The target is a DNA-binding helix-turn-helix protein, or possibly a single domain of it.

Target sequence: MSDFRIKDEQLKELGDYLKKVRESKDYSYGQVAAYTNLNKKEIFMLENGQKKKPNPFYLKALSAFYKIDLSKLYKIIGYMDNEGEMSDEIEDYKIDDEMLNLLKLLDVKSQKNILNEMVEKIEYIKLKNGDYKEAEALIQKTKEKIDEL

Starting minibinder sequence: SIQMRILILQIMISILEDQLAQKAYQYWQTLNRKDEVEEEIEKGPSEELEEELARLNRRMRELKEEQREIVKQANVLKRALIKAKKIAAQ

This is the structural model for those sequences.
């Protein structure tokens, strides 16, 4: 049974990885803060293992900006299980075609309705979280793109 | 069209990653409550507190299993996206 407590070694590993990614992309703390709307001090604290229970949404924002695997960040600090990750690679290839074939069963109108519902859900989440202003232009551009399909 | 398929896959992956973050947040909240219960048990053990601790531990394990399933679904879609982008590049 693993201890649910986050160990300093895990926090250091997370921080070192995030720092390495930022530096490899030649970003300053200020640049990352500007693009993600995260607090510059919080990013510094995360990189130095000073946040003892990192907020999962902060990690999500960083993973989205850096284009790195979110699940890796959660696994490092024990918010997510490490086991079973590799067992389904062959099945993933086979399932890929079946998922695409399912989407093809829908006509264009129905596909547009699904896409619009997804965008509306994202919009709702952004409004609830209080960060709609930063996402507004992307949301509206995406709605326009869907209408053009 | 292949462009519509790519857009659908990108949005579905984004939704799954939002769901993953929500499960991690619930895990984080449960962990915070667990720490509080453990402090209360140190002050005065009770059967009710021990039962809550057992429920919290079970909830944390359930959340990890749900996260694993979300990642499996996201990986299927990510591989489909790679194939769709290759087709679009031809």
């Amino acid at each position: 049974m693993s201890d649910f407590r986050i160990k300093d070694e895990q926090l250091k590993e997370l921080g070192d990885y995030l720092k390495k990614v930022r530096e490899s992309k030649d970003y300053s703390y200020g640049q990352v803060a500007a693009y993600t709307n995260l607090n510059k001090k919080e990013i510094f604290m995360l990189e130095n293992g000073q946040k003892k229970k990192p907020n999962p949404f902060y990690l999500k924002a960083l993973s989205a900006f850096y284009k790195i695997d979110l699940s890796k960040l959660y696994k490092i600090i024990g918010y997510m299980d490490n086991e079973g990750e590799m067992s389904d690679e062959i099945e993933d290839y086979k399932i890929d075609d079946e998922m695409l074939n399912l989407l093809k069963l829908l006509d264009v109108k129905s596909q547009k309705n699904i896409l619009n519902e997804m965008v509306e859900k994202i919009e709702y989440i952004k409004l609830k979280n209080g960060d709609y202003k930063e996402a507004e232009a992307l949301i509206q551009k995406t709605k326009e793109k869907i209408d053009e399909l | 069209s292949i462009q519509m398929r790519i857009l659908i896959l990108q949005i579905m992956i984004s939704i799954l990653e939002d769901q993953l973050a929500q499960k991690a947040y619930q895990y984080w909240q449960t962990l915070n409550r667990k720490d509080e219960v453990e402090e209360e048990i140190e002050k005065g053990p009770s059967e009710e507190l021990e039962e809550e601790l057992a429920r919290l531990n079970r909830r944390m394990r359930e959340l990890k299993e749900e996260q694993r399933e979300i990642v499996k679904q996201a990986n299927v879609l990510k591989r489909a996206l790679i194939k769709a982008k290759k087709i679009a590049a031809q």

All structures and binding outcomes here are computed predictions, with no affinity measurements behind them.

## Trial 1: D35R

D35R, in the binder's first helix, is predicted to weaken binding relative to the starting design. The aspartate forms a salt bridge with target K53, whereas arginine puts a positive charge beside that lysine. Repulsion is a likely cause, and binder W28 also loses its hydrogen bond to the target's K53 backbone.

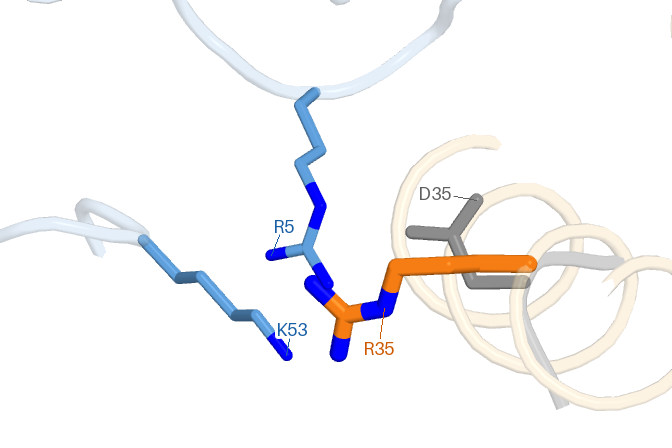
D35R near target R5 and K53, with the old side chain in gray, the new one in orange and target residues in blue. Throughout, dashed lines are the polar contacts of just the one model drawn; a bond that most other predictions lack is treated as absent in the text.

## Trial 2: K34I

K34I, also in helix 1, leaves predicted binding about the same and is not kept. Lysine rests against target F4, while the shorter isoleucine only grazes it, and binder K64 loses a hydrogen bond to the target's G78 backbone. Neither contact appears critical.

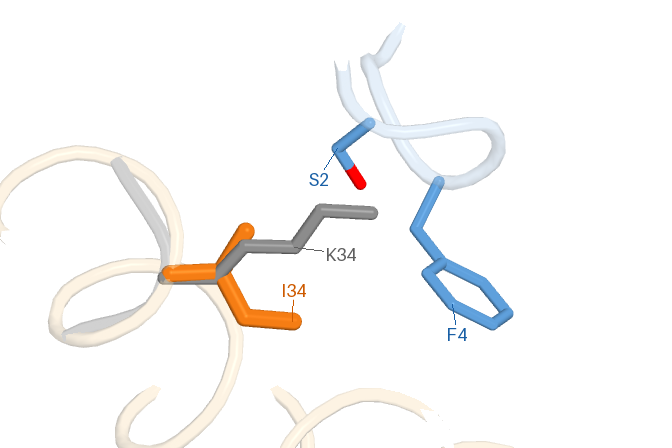
K34I beside target S2 and F4.

## Trial 3: D35N and K78A

Together, D35N and K78A make little difference to predicted binding, so the starting design stays. Asparagine gives up the salt bridge to target K53, and alanine, in helix 2, drops a marginal contact with target D69. Comparison with D35R suggests that avoiding repulsion at binder position 35 matters more than keeping the salt bridge.

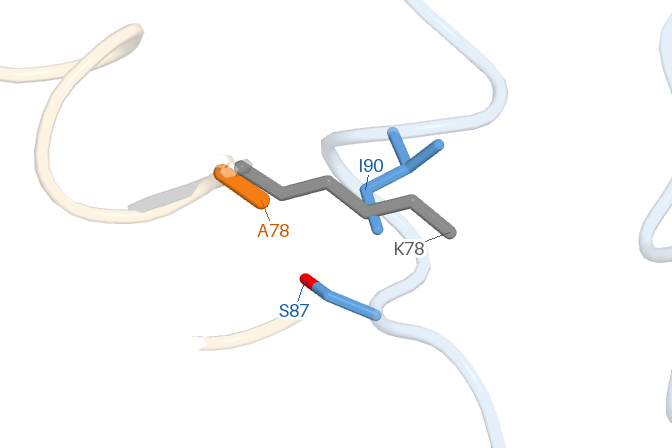
K78A with target S87 and I90.

## Trial 4: L31K

L31K is predicted to weaken binding and is discarded. The helix 1 leucine lies against target F4 and I6. Lysine keeps F4 and hydrogen-bonds to its backbone, but loses I6. The new polar bond may not make up for replacing a hydrophobic side chain beside these nonpolar residues.

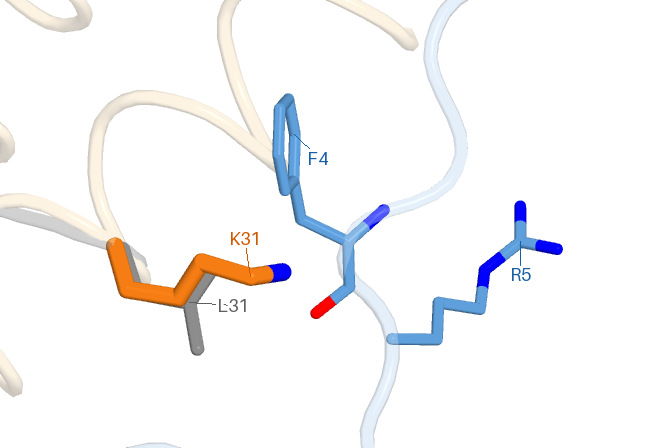
L31K next to target F4 and R5.

## Trial 5: N57K

N57K, in helix 2, is predicted to strengthen binding and gives the new working design. Asparagine touches only target F4. Lysine retains that contact and reaches target D3, forming a salt bridge. Its length and positive charge plausibly suit this spot, where an aromatic residue neighbors an acidic one.

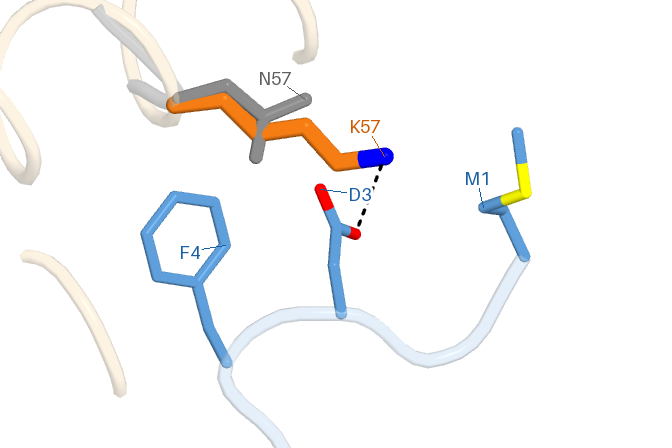
N57K with target M1, D3 and F4.

## Trial 6: R5K and Q73M

With R5K and Q73M, predicted binding is essentially unchanged, and neither is retained. Binder position 5, early in helix 1, trades contact with target L138 for a backbone hydrogen bond to target D96 and a salt bridge with D97. Binder position 73 has no stable contact before or after. The binder shifts on the target, rearranging its contacts without a net gain.

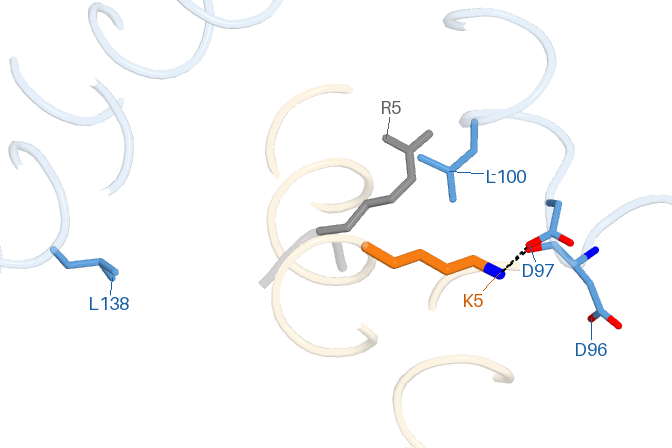
R5K among target D96, D97, L100 and L138.

## Trial 7: A21M

Binding is predicted to weaken with A21M, which is set aside. Alanine and methionine both contact target F57 and K60 from the middle of helix 1, so the contacts alone do not explain the result. The larger side chain may crowd a place where the helix already sits close to the target.

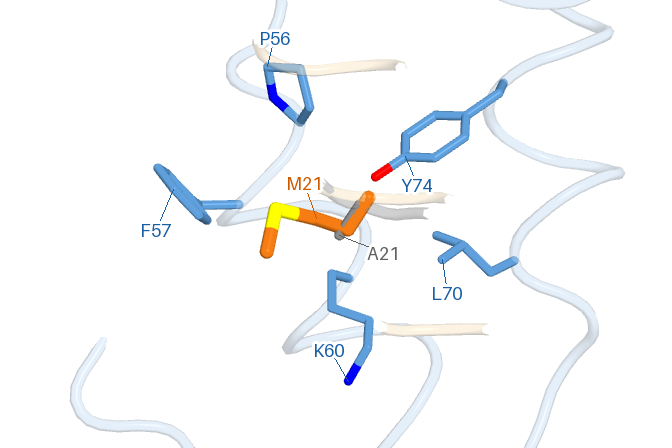
A21M facing target P56, F57, K60, L70 and Y74.

## Trial 8: L31I

L31I is predicted to weaken binding sharply and is dropped. In the working design, leucine contacts target I6 and K53; isoleucine meets target F4 and Y79 instead. Binder Y27 loses its hydrogen bond to the target's G78 backbone, and binder R61 leaves target F4. Since both side chains are hydrophobic, shape probably matters: isoleucine branches closer to the backbone and fits a helix less easily.

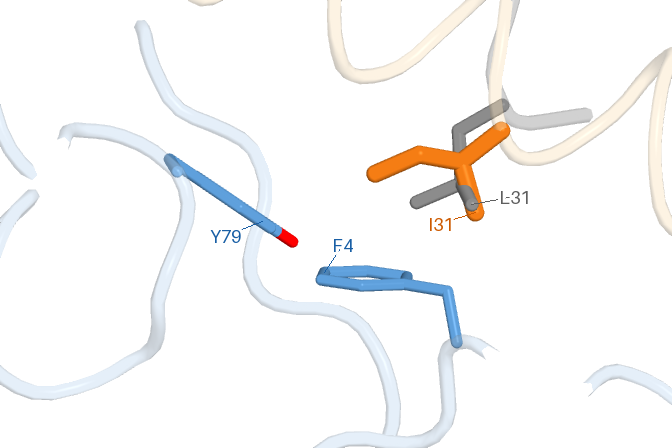
L31I beside target F4 and Y79.

## Trial 9: R5Y

R5Y is predicted to strengthen binding and joins N57K in the working design. Like arginine, tyrosine rests on target L138, and an uncharged side chain may be better tolerated near that leucine. Further along the helix, binder S14 gains contact with target L100, while binder E17 gains a hydrogen bond to target Y93 and a salt bridge with K94. The benefit could therefore be partly indirect.

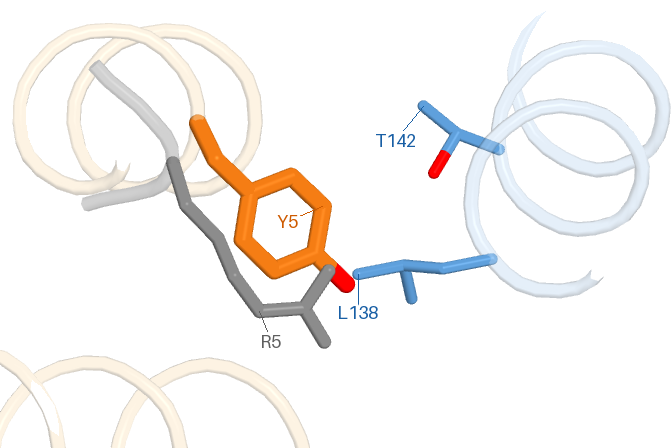
R5Y with target L138 and T142.

## Trial 10: M4H and L31R

The pair M4H and L31R is predicted to weaken binding and is not adopted. Near the binder's N-terminus, methionine contacts target M118 and I122, whereas the more polar histidine only brushes I122. Arginine exchanges target I6 and K53 for target R5, and binder W28 and N32 each lose an interaction with target K53. Either mutation could be responsible, although the result agrees with the earlier replacements of binder L31.

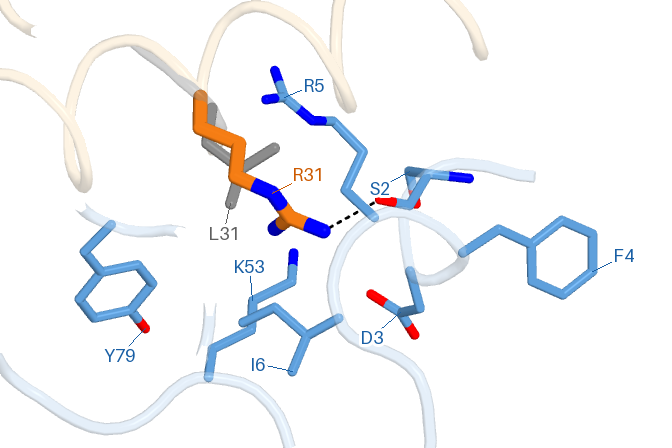
L31R near target S2, D3, F4, R5, I6, K53 and Y79.

## Trial 11: L56N

L56N has no appreciable effect on predicted binding, and the working design stands. Neither side chain at this helix 2 position makes a lasting target contact, which probably explains the tolerance.

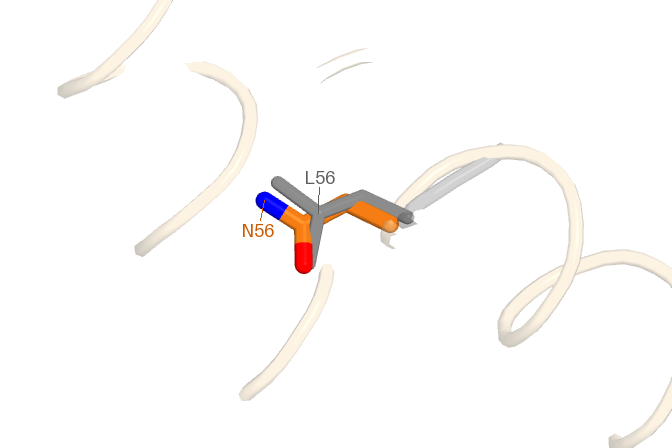
L56N, with no target residue close enough to draw.

## Trial 12: E17I

Predicted binding holds level with E17I, which is not carried forward. The helix 1 glutamate hydrogen-bonds to target Y93 and pairs with K94, but also sits near the like charge of target D69. Isoleucine makes only glancing contact with target K60 and L70. Relief from repulsion may offset the lost polar interactions.

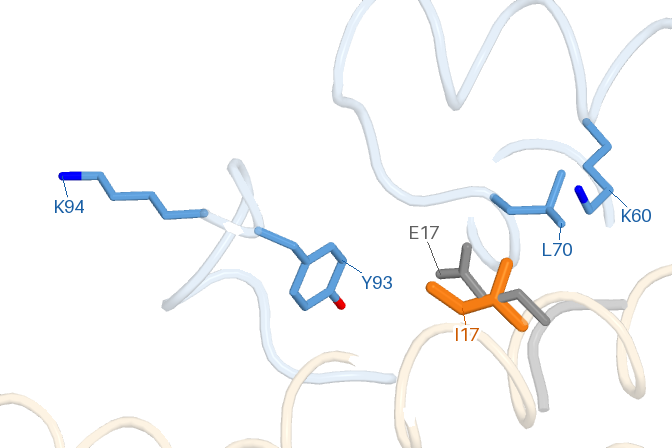
E17I among target K60, L70, Y93 and K94.

## Trial 13: K64L

K64L is about neutral for predicted binding, so the helix 2 lysine stays. It forms a hydrogen bond to the target's G78 backbone and a salt bridge with target D81. Leucine makes neither, but lies against target M80 and D81. Nonpolar contact apparently can substitute for the polar bonds here.

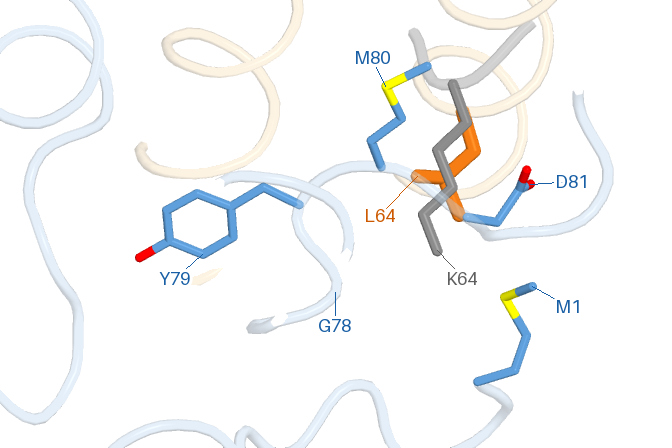
K64L with target M1, G78, Y79, M80 and D81.

## Trial 14: L7F and L31I

Combining L7F with L31I is predicted to weaken binding, and both are discarded. Phenylalanine, early in helix 1, extends leucine's contact with target M99 to I95 and M118. Isoleucine again loses target I6 and K53 in favor of F4. Its earlier result makes L31I the likelier cause, and the effect of L7F alone is unknown.

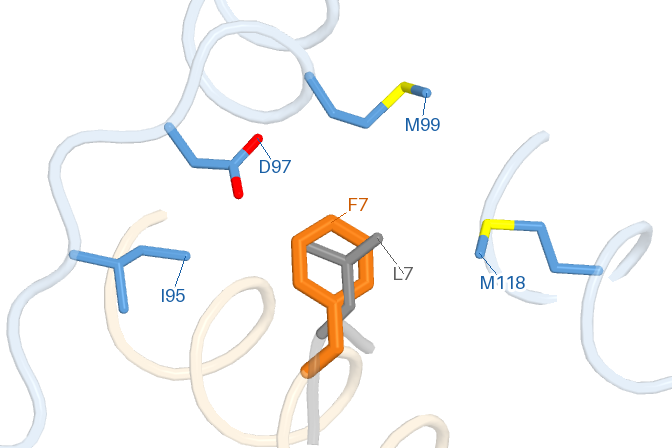
L7F near target I95, D97, M99 and M118.

## Trial 15: E17I and I82T

E17I with I82T yields no clear change in predicted binding, leaving the working design as it is. Binder position 17 again gives up its bonds to target Y93 and K94. Late in helix 2, threonine replaces a hydrophobic contact with target I90 by a hydrogen bond to target E91. As E17I alone is neutral, this exchange seems roughly even too.

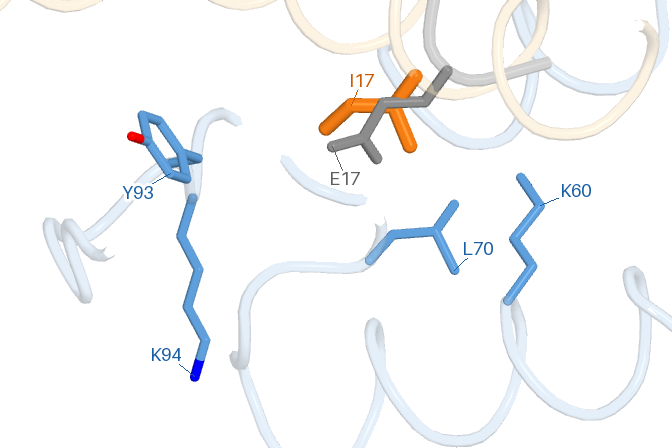
E17I with target K60, L70, Y93 and K94.

## Trial 16: A24M and K85N

A24M together with K85N is predicted to weaken binding greatly, and the pair is dropped. Alanine in helix 1 sits against target P56 and Y74, and methionine also reaches Y79 and M80. Near the binder's C-terminus, asparagine loses lysine's hydrogen bond to the target's D92 backbone. Binder I13, S14 and E17 all lose interactions. Added bulk may dislodge helix 1, though the two mutations cannot be separated.

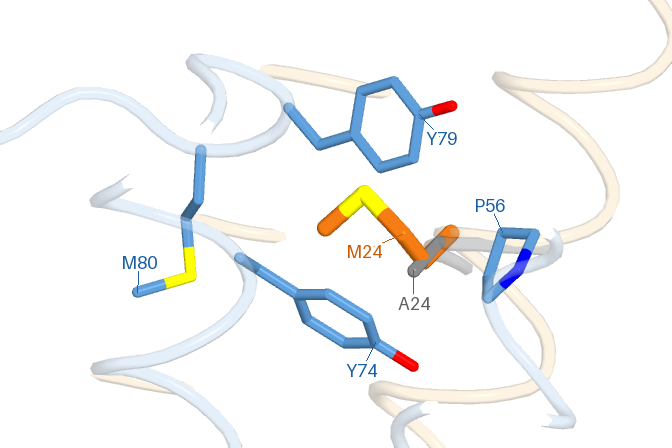
A24M against target P56, Y74, Y79 and M80.

## Trial 17: Y5A and K72M

Y5A and K72M leave predicted binding much as it was and are not kept. Alanine loses tyrosine's contact with target L138, and methionine, in helix 2, loses lysine's contact with target E85. The benefit of R5Y may thus owe more to removing arginine than to adding a ring, although K72M could mask a loss.

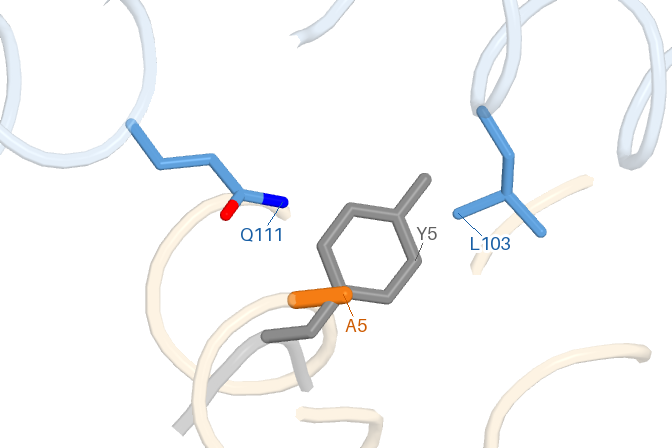
Y5A with target L103 and Q111.

## Trial 18: M12T and Q67M

M12T with Q67M is predicted to strengthen binding, and both enter the working design. In helix 1, threonine gives up methionine's contacts with target K145, I146 and L149. In helix 2, the new methionine loses glutamine's hydrogen bond to the target's Y79 backbone but stays against target M80, a suitably nonpolar partner. The binder shifts, bringing its V71 against target S71. This repositioning may underlie the gain, which cannot be credited to either mutation alone.

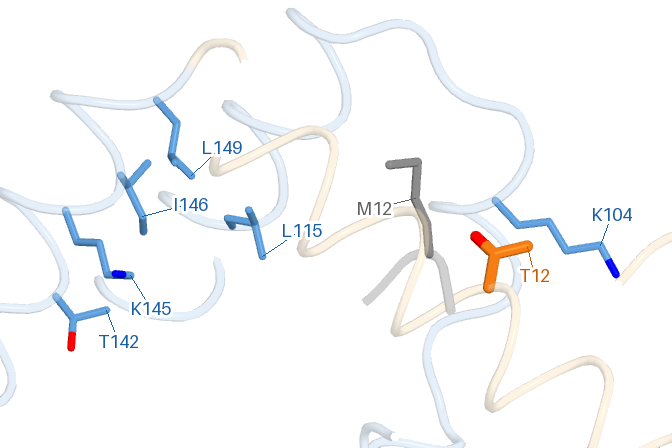
M12T near target K104, L115, T142, K145, I146 and L149.

## What the predictions favor

The best design carries R5Y, M12T, N57K and Q67M. It is predicted to bind much more strongly than the starting design, with a confidently modelled interface.

Final sequence: SIQMYILILQITISILEDQLAQKAYQYWQTLNRKDEVEEEIEKGPSEELEEELARLKRRMRELKEEMREIVKQANVLKRALIKAKKIAAQ

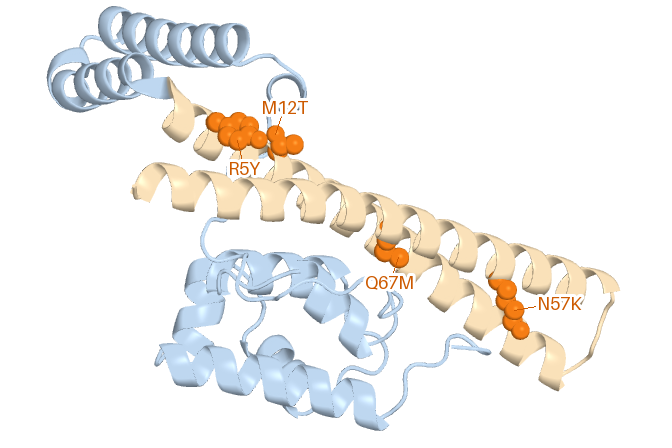
The final complex, with the target in pale blue, the binder in pale orange and side chains that differ from the start as orange spheres.

The middle of binder helix 1 carries much of the interface. Its L20, A21, A24, Y25, Y27 and W28 cover a largely nonpolar target surface that includes P56, F57, L70, Y74 and Y79, although only the two alanines were varied. From helix 2, binder M67 and V71 meet target M80, while K57, M60 and R61 gather around target F4. Binder D18 and D35 pair with target K60 and K53.

The predictions favor a small side chain at binder position 21, and probably at 24, leucine at 31, and an acidic or neutral residue at 35. Lysine is preferred over asparagine at 57, although its salt bridge to target D3 is absent from the final model. An uncharged residue appears to suit position 5, and threonine at 12 with methionine at 67 is favored as a pair. Positions 17, 34, 56 and 64 tolerate the replacements tried. The changes to avoid are added bulk at the central alanines, isoleucine or a basic residue at 31, and a positive charge at 35 facing target K53.